Researcher: The target is a MmcQ/YjbR family DNA-binding protein from Bacillota: MNKKELAAHCLTQTGAREDYPFGPDPLVMKVASKMFALISDEGGFDNIALKCEPETAYLLRQQYAAVKPGYHLNKQHWNTVVMDGTVPDEEIRAMIDHSYALVARKLTRAEKQSLGL

The starting antibody Fv, numbered sequentially along each chain, is: VH: EVQLVQSGAEVKKPGASVKVSCKASGYTFTVSIIHWVRQAPGQGLEWIGGIFGNSGKTKYRQKFQGRVTMTADTSTSTVYMELSSLRSEDTAVYYCARGTLILRPDGARLGVEVWGQGTLVTVSS VL: DVQVTQSPSSLSASVGDRVTITCRSSQSINPNSLLNSLSWYLHKPGKAPQLLIYEISNRASGVPDRFSGSGSGTDFTLTISSLQPEDFATYYCMQSRDLSLTFGQGTKVEIK

Co-folded model of the target and the binder:
């Protein structure tokens, strides 16, 4: 998947929106005020940082060389996935969906109601 | 269909090494951990270690540390287990088995469900 | 190292019997943990092991409803509600801890 495809999948999530809080790179995907994905093309590959349960994050890093601890993020809860072609697209989509679900679950009752969650 | 196909039976002398192969088909090899498990005659199942197909990372049971080496060849979807300094106690059927992480929005699952047919290794003087 | 102890080591039963096999781990198992989990396997001579139950209580694909897993902490149980002819085999519990696998000694279920 490339940057456009990653962003497109993130935007299929209810209440997902783009933001640029740090300038044009990275592209940040949010639900309400919370980040669930950061998409960048720094370093010659497109990459996406995603939130993950700590045990699952550890397992994904053991399983895939392209999955690394989150850059400038809590390494226990964030992975960076490099789009080098070695991780199947369906796995990348599952990681995006997992990140969104984790973040959306922690929204306030009012935020969930205003988004139809 | 997902399958693991192992190399054929081996007869070895004490002090030799054996290298057993496990070839994956029907799935992307690089998304799994491959475990090696053996059963000696009249004994239960014993875990030897495992290897992640994509990253090449390994974990060995302490008992085998220093005698076992596991490697992966992603171009052929094959893992190898080499056991050195063989003893008569190493006579066993050696299995490879696939562990797969399944990720869903509500959580993840990890299971070891697919097994190879087994490879008999006989160590005799 | 994790130690996993099965009981009984063998049993004789008839078709239709309820069979219960127990497994005790030296390390407590958290049901919410992927890195510390318990599974059950069936093994017949000349065949590869077959996964029955993963994560304490979940049946693997294609496993009949007569197989169930339960337990918590250090004590776990496999139950076969009505034994069938194809169920005569050796059963193993297995603990996965930090991706290391530890098998119990096995329980041989024989026809009476």
């Amino acid at each position: 998947m490339n940057k456009k495809e990653l962003a497109a999948h993130c935007l299929t999530q209810t209440g997902a929106r783009e933001d640029y809080p740090f300038g044009p790179d990275p592209l940040v995907m949010k639900v309400a005020s919370k980040m669930f994905a950061l998409i960048s093309d720094e370093g010659g590959f497109d990459n996406i940082a995603l939130k993950c349960e700590p045990e699952t994050a550890y397992l994904l890093r053991q399983q895939y060389a392209a999955v690394k601890p989150g850059y400038h993020l809590n390494k226990q809860h964030w992975n960076t996935v490099v789009m080098d072609g070695t991780v199947p697209d369906e796995e990348i989509r599952a990681m995006i969906d997992h990140s969104y679900a984790l973040v959306a679950r922690k929204l306030t009752r009012a935020e969930k109601q205003s988004l139809g969650l | 269909e997902v399958q693991l196909v192992q190399s054929g039976a081996e007869v070895k002398k004490p002090g030799a090494s054996v290298k057993v192969s496990c070839k994956a088909s029907g799935y992307t090899f690089t998304v799994s951990i491959i475990h090696w498990v053996r059963q000696a005659p009249g004994q239960g199942l014993e875990w030897i270690g495992g290897i992640f197909g994509n990253s090449g990372k390994t974990k060995y049971r302490q008992k085998f540390q220093g005698r076992v080496t596991m490697t992966a060849d992603t171009s052929t979807s094959t893992v190898y287990m080499e056991l050195s300094s063989l003893r008569s106690e190493d006579t066993a059927v050696y299995y490879c088995a696939r562990g797969t992480l399944i990720l869903r929005p509500d959580g993840a699952r990890l299971g070891v469900e697919v097994w190879g047919q087994g490879t008999l290794v006989t160590v005799s003087s | 190292d994790v130690q996993v102890t099965q009981s009984p080591s063998s049993l004789s039963a008839s078709v239709g019997d309820r069979v219960t096999i127990t497994c005790r781990s030296s390390q407590s198992i958290n049901p919410n943990s992927l890195l510390n989990s318990l599974s059950w396997y069936l093994h017949k001579p000349g065949k590869a092991p077959q996964l029955l139950i993963y994560e304490i209580s979940n049946r693997a694909s294609g496993v009949p409803d007569r197989f169930s897993g339960s337990g918590s902490g250090t004590d776990f149980t496999l139950t076969i509600s009505s034994l069938q002819p194809e169920d005569f085999a050796t059963y193993y519990c297995m603990q996965s801890r930090d991706l290391s696998l530890t098998f119990g000694q096995g329980t041989k279920v024989e026809i009476k």

Modeller: All structures and binding outcomes here are computed predictions, not measurements.

Researcher: What happens with heavy valine 31 to glutamate and heavy serine 55 to asparagine?

Modeller: Predicted affinity falls sharply. Heavy Val31 rests against target Tyr64, and heavy Ser55 hydrogen-bonds to the backbone of target Gln62. Added charge or bulk may disturb these contacts, but the variant cannot be placed reliably.

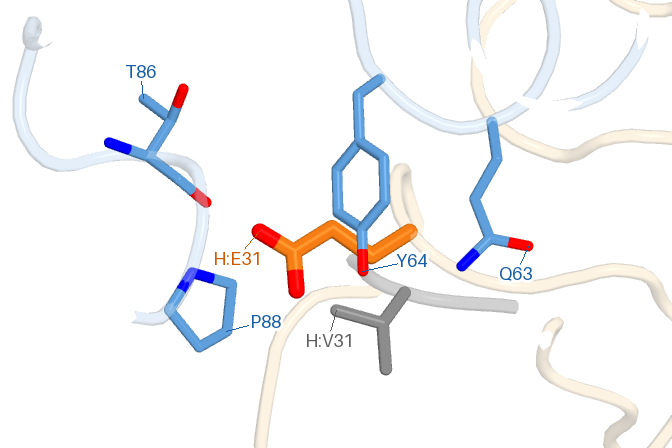
Heavy valine 31 to glutamate, old side chain gray and new orange, with target Gln63, Tyr64, Thr86 and Pro88 in blue. In every panel, a dashed line is a polar contact in that particular model; the description keeps to bonds found in a majority of the models.

Researcher: And heavy lysine 57 to tyrosine with heavy arginine 104 to glutamine?

Modeller: Predicted affinity holds about level, so the starting design stays. Heavy Tyr57 trades lysine's hydrogen bond to the target Arg61 backbone for packing against target Tyr58. Heavy position 104 bonds to target His98 through its backbone, which glutamine preserves.

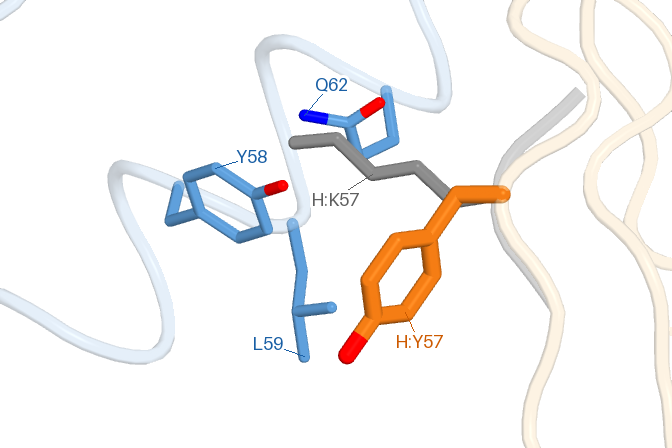
Heavy lysine 57 to tyrosine, overlaid near target Tyr58, Leu59 and Gln62.

Researcher: What about heavy asparagine 54 to phenylalanine with light leucine 99 to glycine?

Modeller: There is a large fall in predicted affinity. Originally, heavy Asn54 meets target Tyr64 and light Leu99 meets target Leu59. Glycine would remove that hydrophobic contact, but without a trustworthy structure the cause is uncertain.

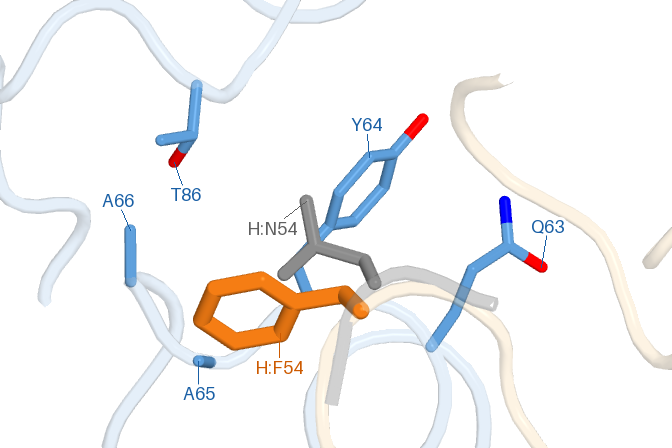
Heavy asparagine 54 to phenylalanine, laid onto the earlier pose near target Gln63, Tyr64 and Thr86.

Researcher: Heavy valine 31 to threonine with light serine 33 to threonine?

Modeller: Predicted affinity falls. Heavy Thr31 keeps the backbone bond to target Gln63 but packs against target Pro88 instead of Tyr64. Target Glu55 loses hydrogen bonds from light positions 33 and 34 and now lies near light Asp98, whose like charge may add repulsion.

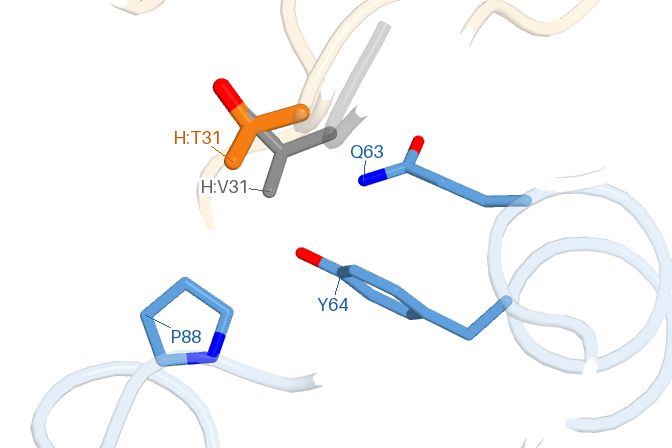
Heavy valine 31 to threonine, with target Gln63, Tyr64 and Pro88.

Researcher: How do heavy lysine 57 to glutamine and light leucine 99 to aspartate fare?

Modeller: Predicted affinity falls steeply, and no dependable pose emerges. Aspartate would put a charge beside target Leu59, and heavy Lys57's bond to target Arg61 may go too. Either could be responsible.

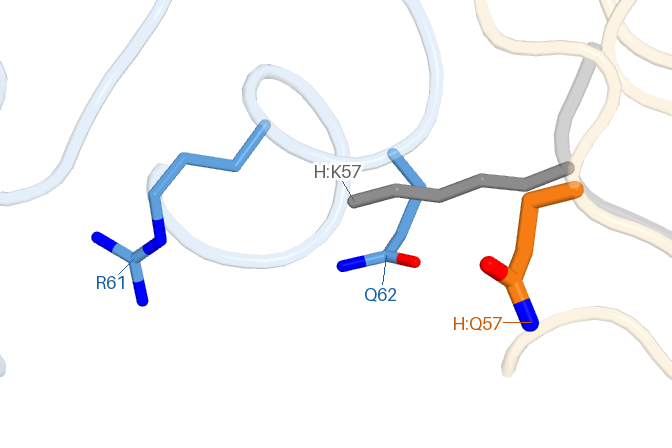
Heavy lysine 57 to glutamine, laid onto the earlier pose near target Arg61 and Gln62.

Researcher: And heavy glutamate 113 to methionine?

Modeller: Predicted affinity rises, making this the running best. Neither side chain touches the target steadily. Light Asp98 gains packing against target Tyr58, while heavy Arg104 and Leu110 lose contacts. The effect may be indirect, through the shape of CDR-H3; the contacts don't explain it.

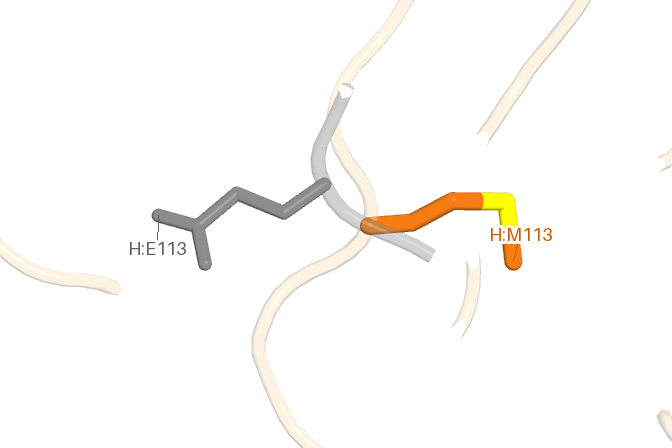
Heavy glutamate 113 to methionine, with no target residue near enough to draw.

Researcher: On that background, heavy valine 31 to phenylalanine?

Modeller: It brings a steep fall in predicted affinity. Heavy Val31 now lies against target Glu91, whereas the ring settles on target Tyr64 and Thr86. Light Asp98 also loses its hold on target Tyr58, suggesting a disturbance across the interface.

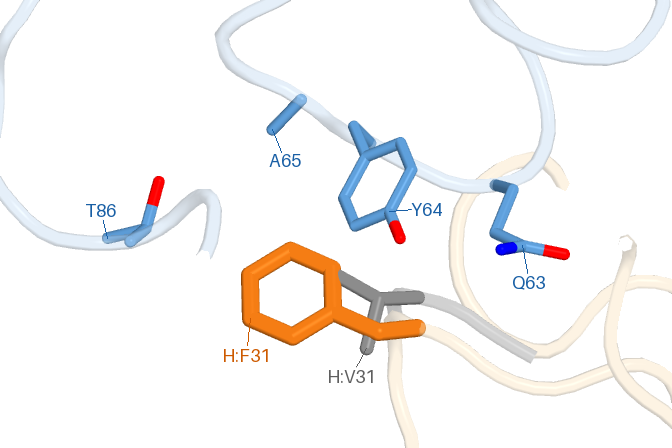
Heavy valine 31 to phenylalanine, overlaid near target Gln63, Tyr64, Ala65 and Thr86.

Researcher: Heavy serine 32 to asparagine with light leucine 35 to tryptophan?

Modeller: Predicted affinity falls a long way. Heavy position 32 only grazes target Gln63 either way. Light Trp35 keeps leucine's contacts with target Glu55, Tyr58 and Leu59 and adds a hydrogen bond, but light Asp98 parts from target Tyr58. The indole may be too bulky, though this trial doesn't isolate it.

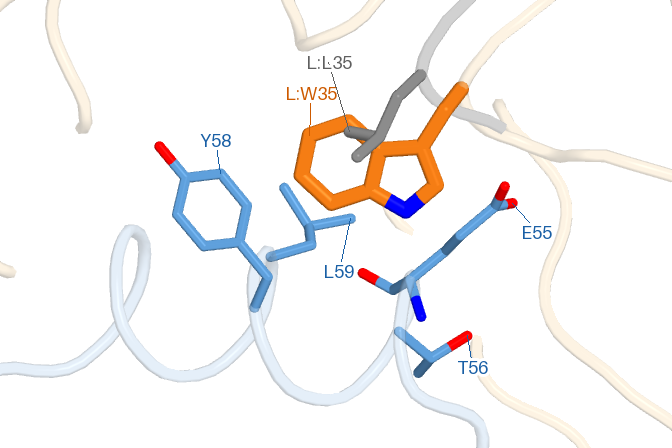
Light leucine 35 to tryptophan, with target Glu55, Thr56, Tyr58 and Leu59.

Researcher: What of heavy serine 55 to methionine with heavy proline 105 to glutamate?

Modeller: With that pair, predicted affinity falls. Heavy Glu105 retains proline's contacts and adds target Ala101, but heavy Met55 loses serine's bonds to the backbone of target Gln62 and Gln63. The pose shifts, and heavy Phe52 leaves both glutamines. A small hydroxyl side chain probably suits that spot better.

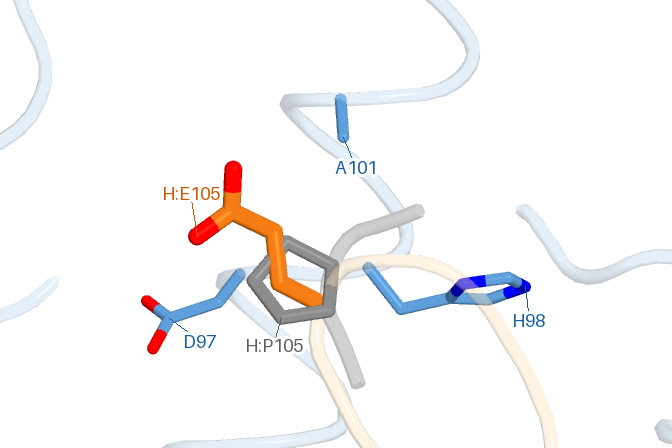
Heavy proline 105 to glutamate, with target Asp97, His98 and Ala101.

Researcher: And heavy phenylalanine 29 to serine with heavy valine 31 to phenylalanine?

Modeller: Predicted affinity rises, and both join the running best. Heavy Ser29 hydrogen-bonds to target Glu90, where phenylalanine had no stable contact. Heavy position 31 moves from target Glu91 to Leu59, Gln63 and Tyr64. Since heavy Phe31 alone fares badly, serine may let the loop seat the ring differently.

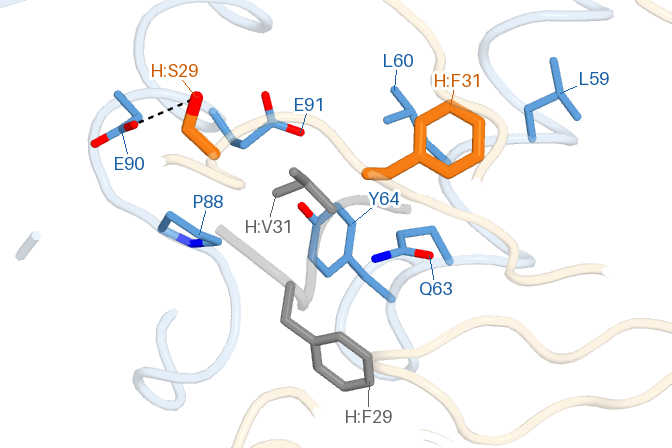
Heavy phenylalanine 29 to serine and valine 31 to phenylalanine, with target Leu59, Gln63, Tyr64 and Glu90.

Researcher: Heavy glycine 53 to proline with heavy leucine 110 to tryptophan?

Modeller: A rise in predicted affinity carries both forward. Heavy Trp110 reaches target Leu59, which leucine no longer touched steadily, and heavy Phe31 gains target Leu60. That hydrophobic packing may outweigh contacts lost by heavy Leu101 and light Asp98. Heavy Pro53, like glycine, only brushes target Gln63, but could stiffen its loop.

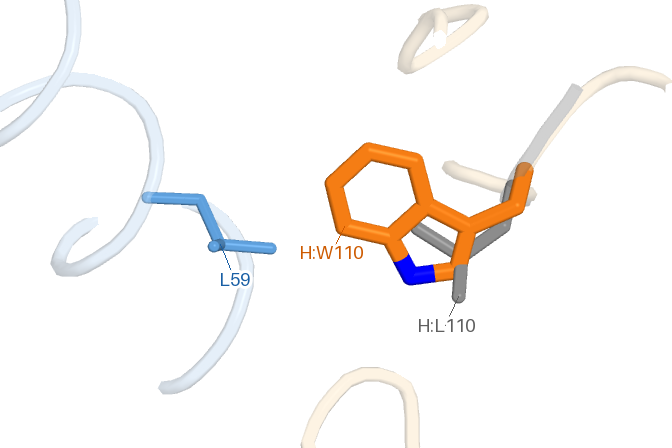
Heavy leucine 110 to tryptophan, with target Leu59.

Researcher: What about heavy phenylalanine 52 to leucine with heavy glycine 107 to glutamine?

Modeller: Against the running best, predicted affinity falls. Heavy Phe52 spans target Gln62 and Gln63, while leucine covers only the first, so the broad ring may matter. Other contacts rearrange, and heavy position 107 remains marginal.

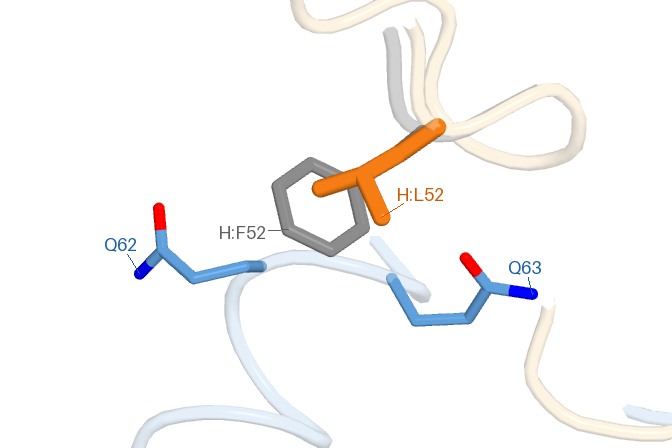
Heavy phenylalanine 52 to leucine, with target Gln62 and Gln63.

Researcher: Heavy serine 32 to tyrosine with heavy asparagine 54 to serine?

Modeller: Predicted affinity hardly moves, and neither substitution is kept. Heavy position 32 still just skims target Gln63. Heavy Ser54 preserves packing against target Gln63 and Tyr64 but lacks asparagine's bond to the target Thr86 backbone.

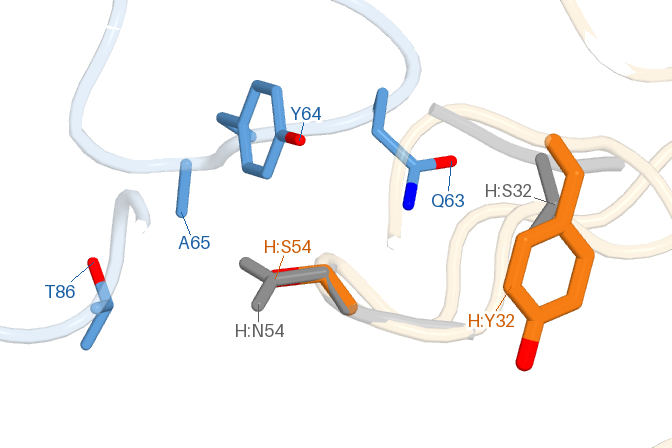
Heavy serine 32 to tyrosine and asparagine 54 to serine, with target Gln63, Tyr64 and Thr86.

Researcher: And heavy asparagine 54 to glycine with light proline 31 to lysine?

Modeller: Predicted affinity is essentially unchanged, so the running best stands. Heavy Gly54 gives up nearly all of asparagine's contacts, suggesting they contribute little. Light position 31 has no lasting target contact either way.

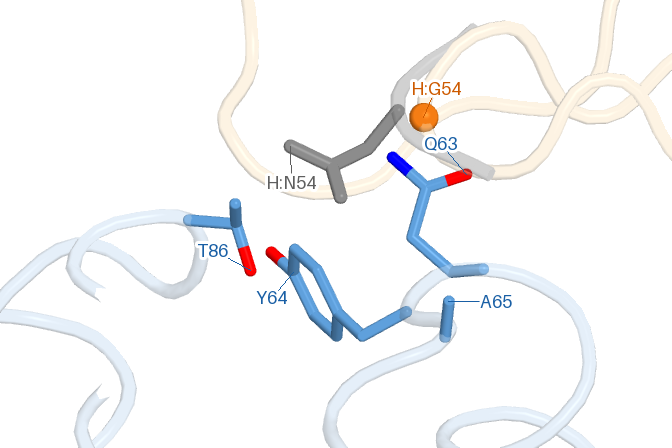
Heavy asparagine 54 to glycine, with target Gln63, Tyr64, Ala65 and Thr86.

Researcher: Which design is best overall?

Modeller: The one with heavy Ser29, Phe31, Pro53, Trp110 and Met113, whose predicted affinity is far above the start: VH: EVQLVQSGAEVKKPGASVKVSCKASGYTSTFSIIHWVRQAPGQGLEWIGGIFPNSGKTKYRQKFQGRVTMTADTSTSTVYMELSSLRSEDTAVYYCARGTLILRPDGARWGVMVWGQGTLVTVSS VL: DVQVTQSPSSLSASVGDRVTITCRSSQSINPNSLLNSLSWYLHKPGKAPQLLIYEISNRASGVPDRFSGSGSGTDFTLTISSLQPEDFATYYCMQSRDLSLTFGQGTKVEIK

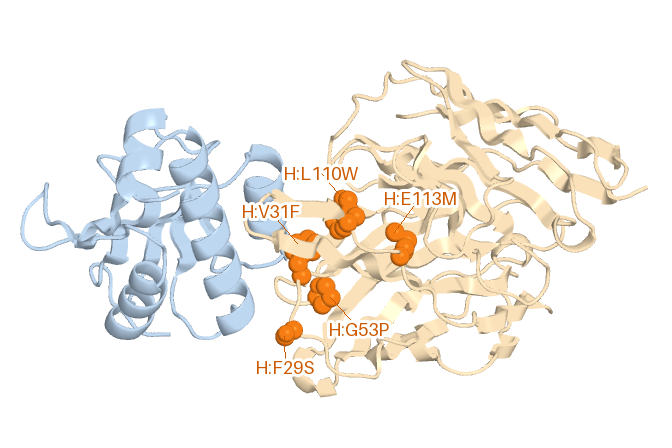
The final complex, target pale blue and binder pale orange, with changed side chains as orange spheres.

Researcher: What does this target want from a binder?

Modeller: The predictions favor hydrophobic side chains around target Leu59: heavy Phe31, Leu101 and Trp110, and light Leu34, Leu35 and Leu99. Heavy Phe31 is favored only alongside heavy Ser29, and heavy Met113 helps without steady contact. Along target Arg61 to Tyr64, they favor a ring at heavy 52 and a small hydrogen-bond donor at heavy 55. Light Ser33 bonds to target Glu55, while heavy Leu103 and Pro105 engage the helix bearing target His98.

They disfavor glycine or aspartate at light 99, extra bulk at light 33, light 35 or heavy 55, phenylalanine at heavy 54, and polar residues at heavy 31, though each warning rests on paired substitutions.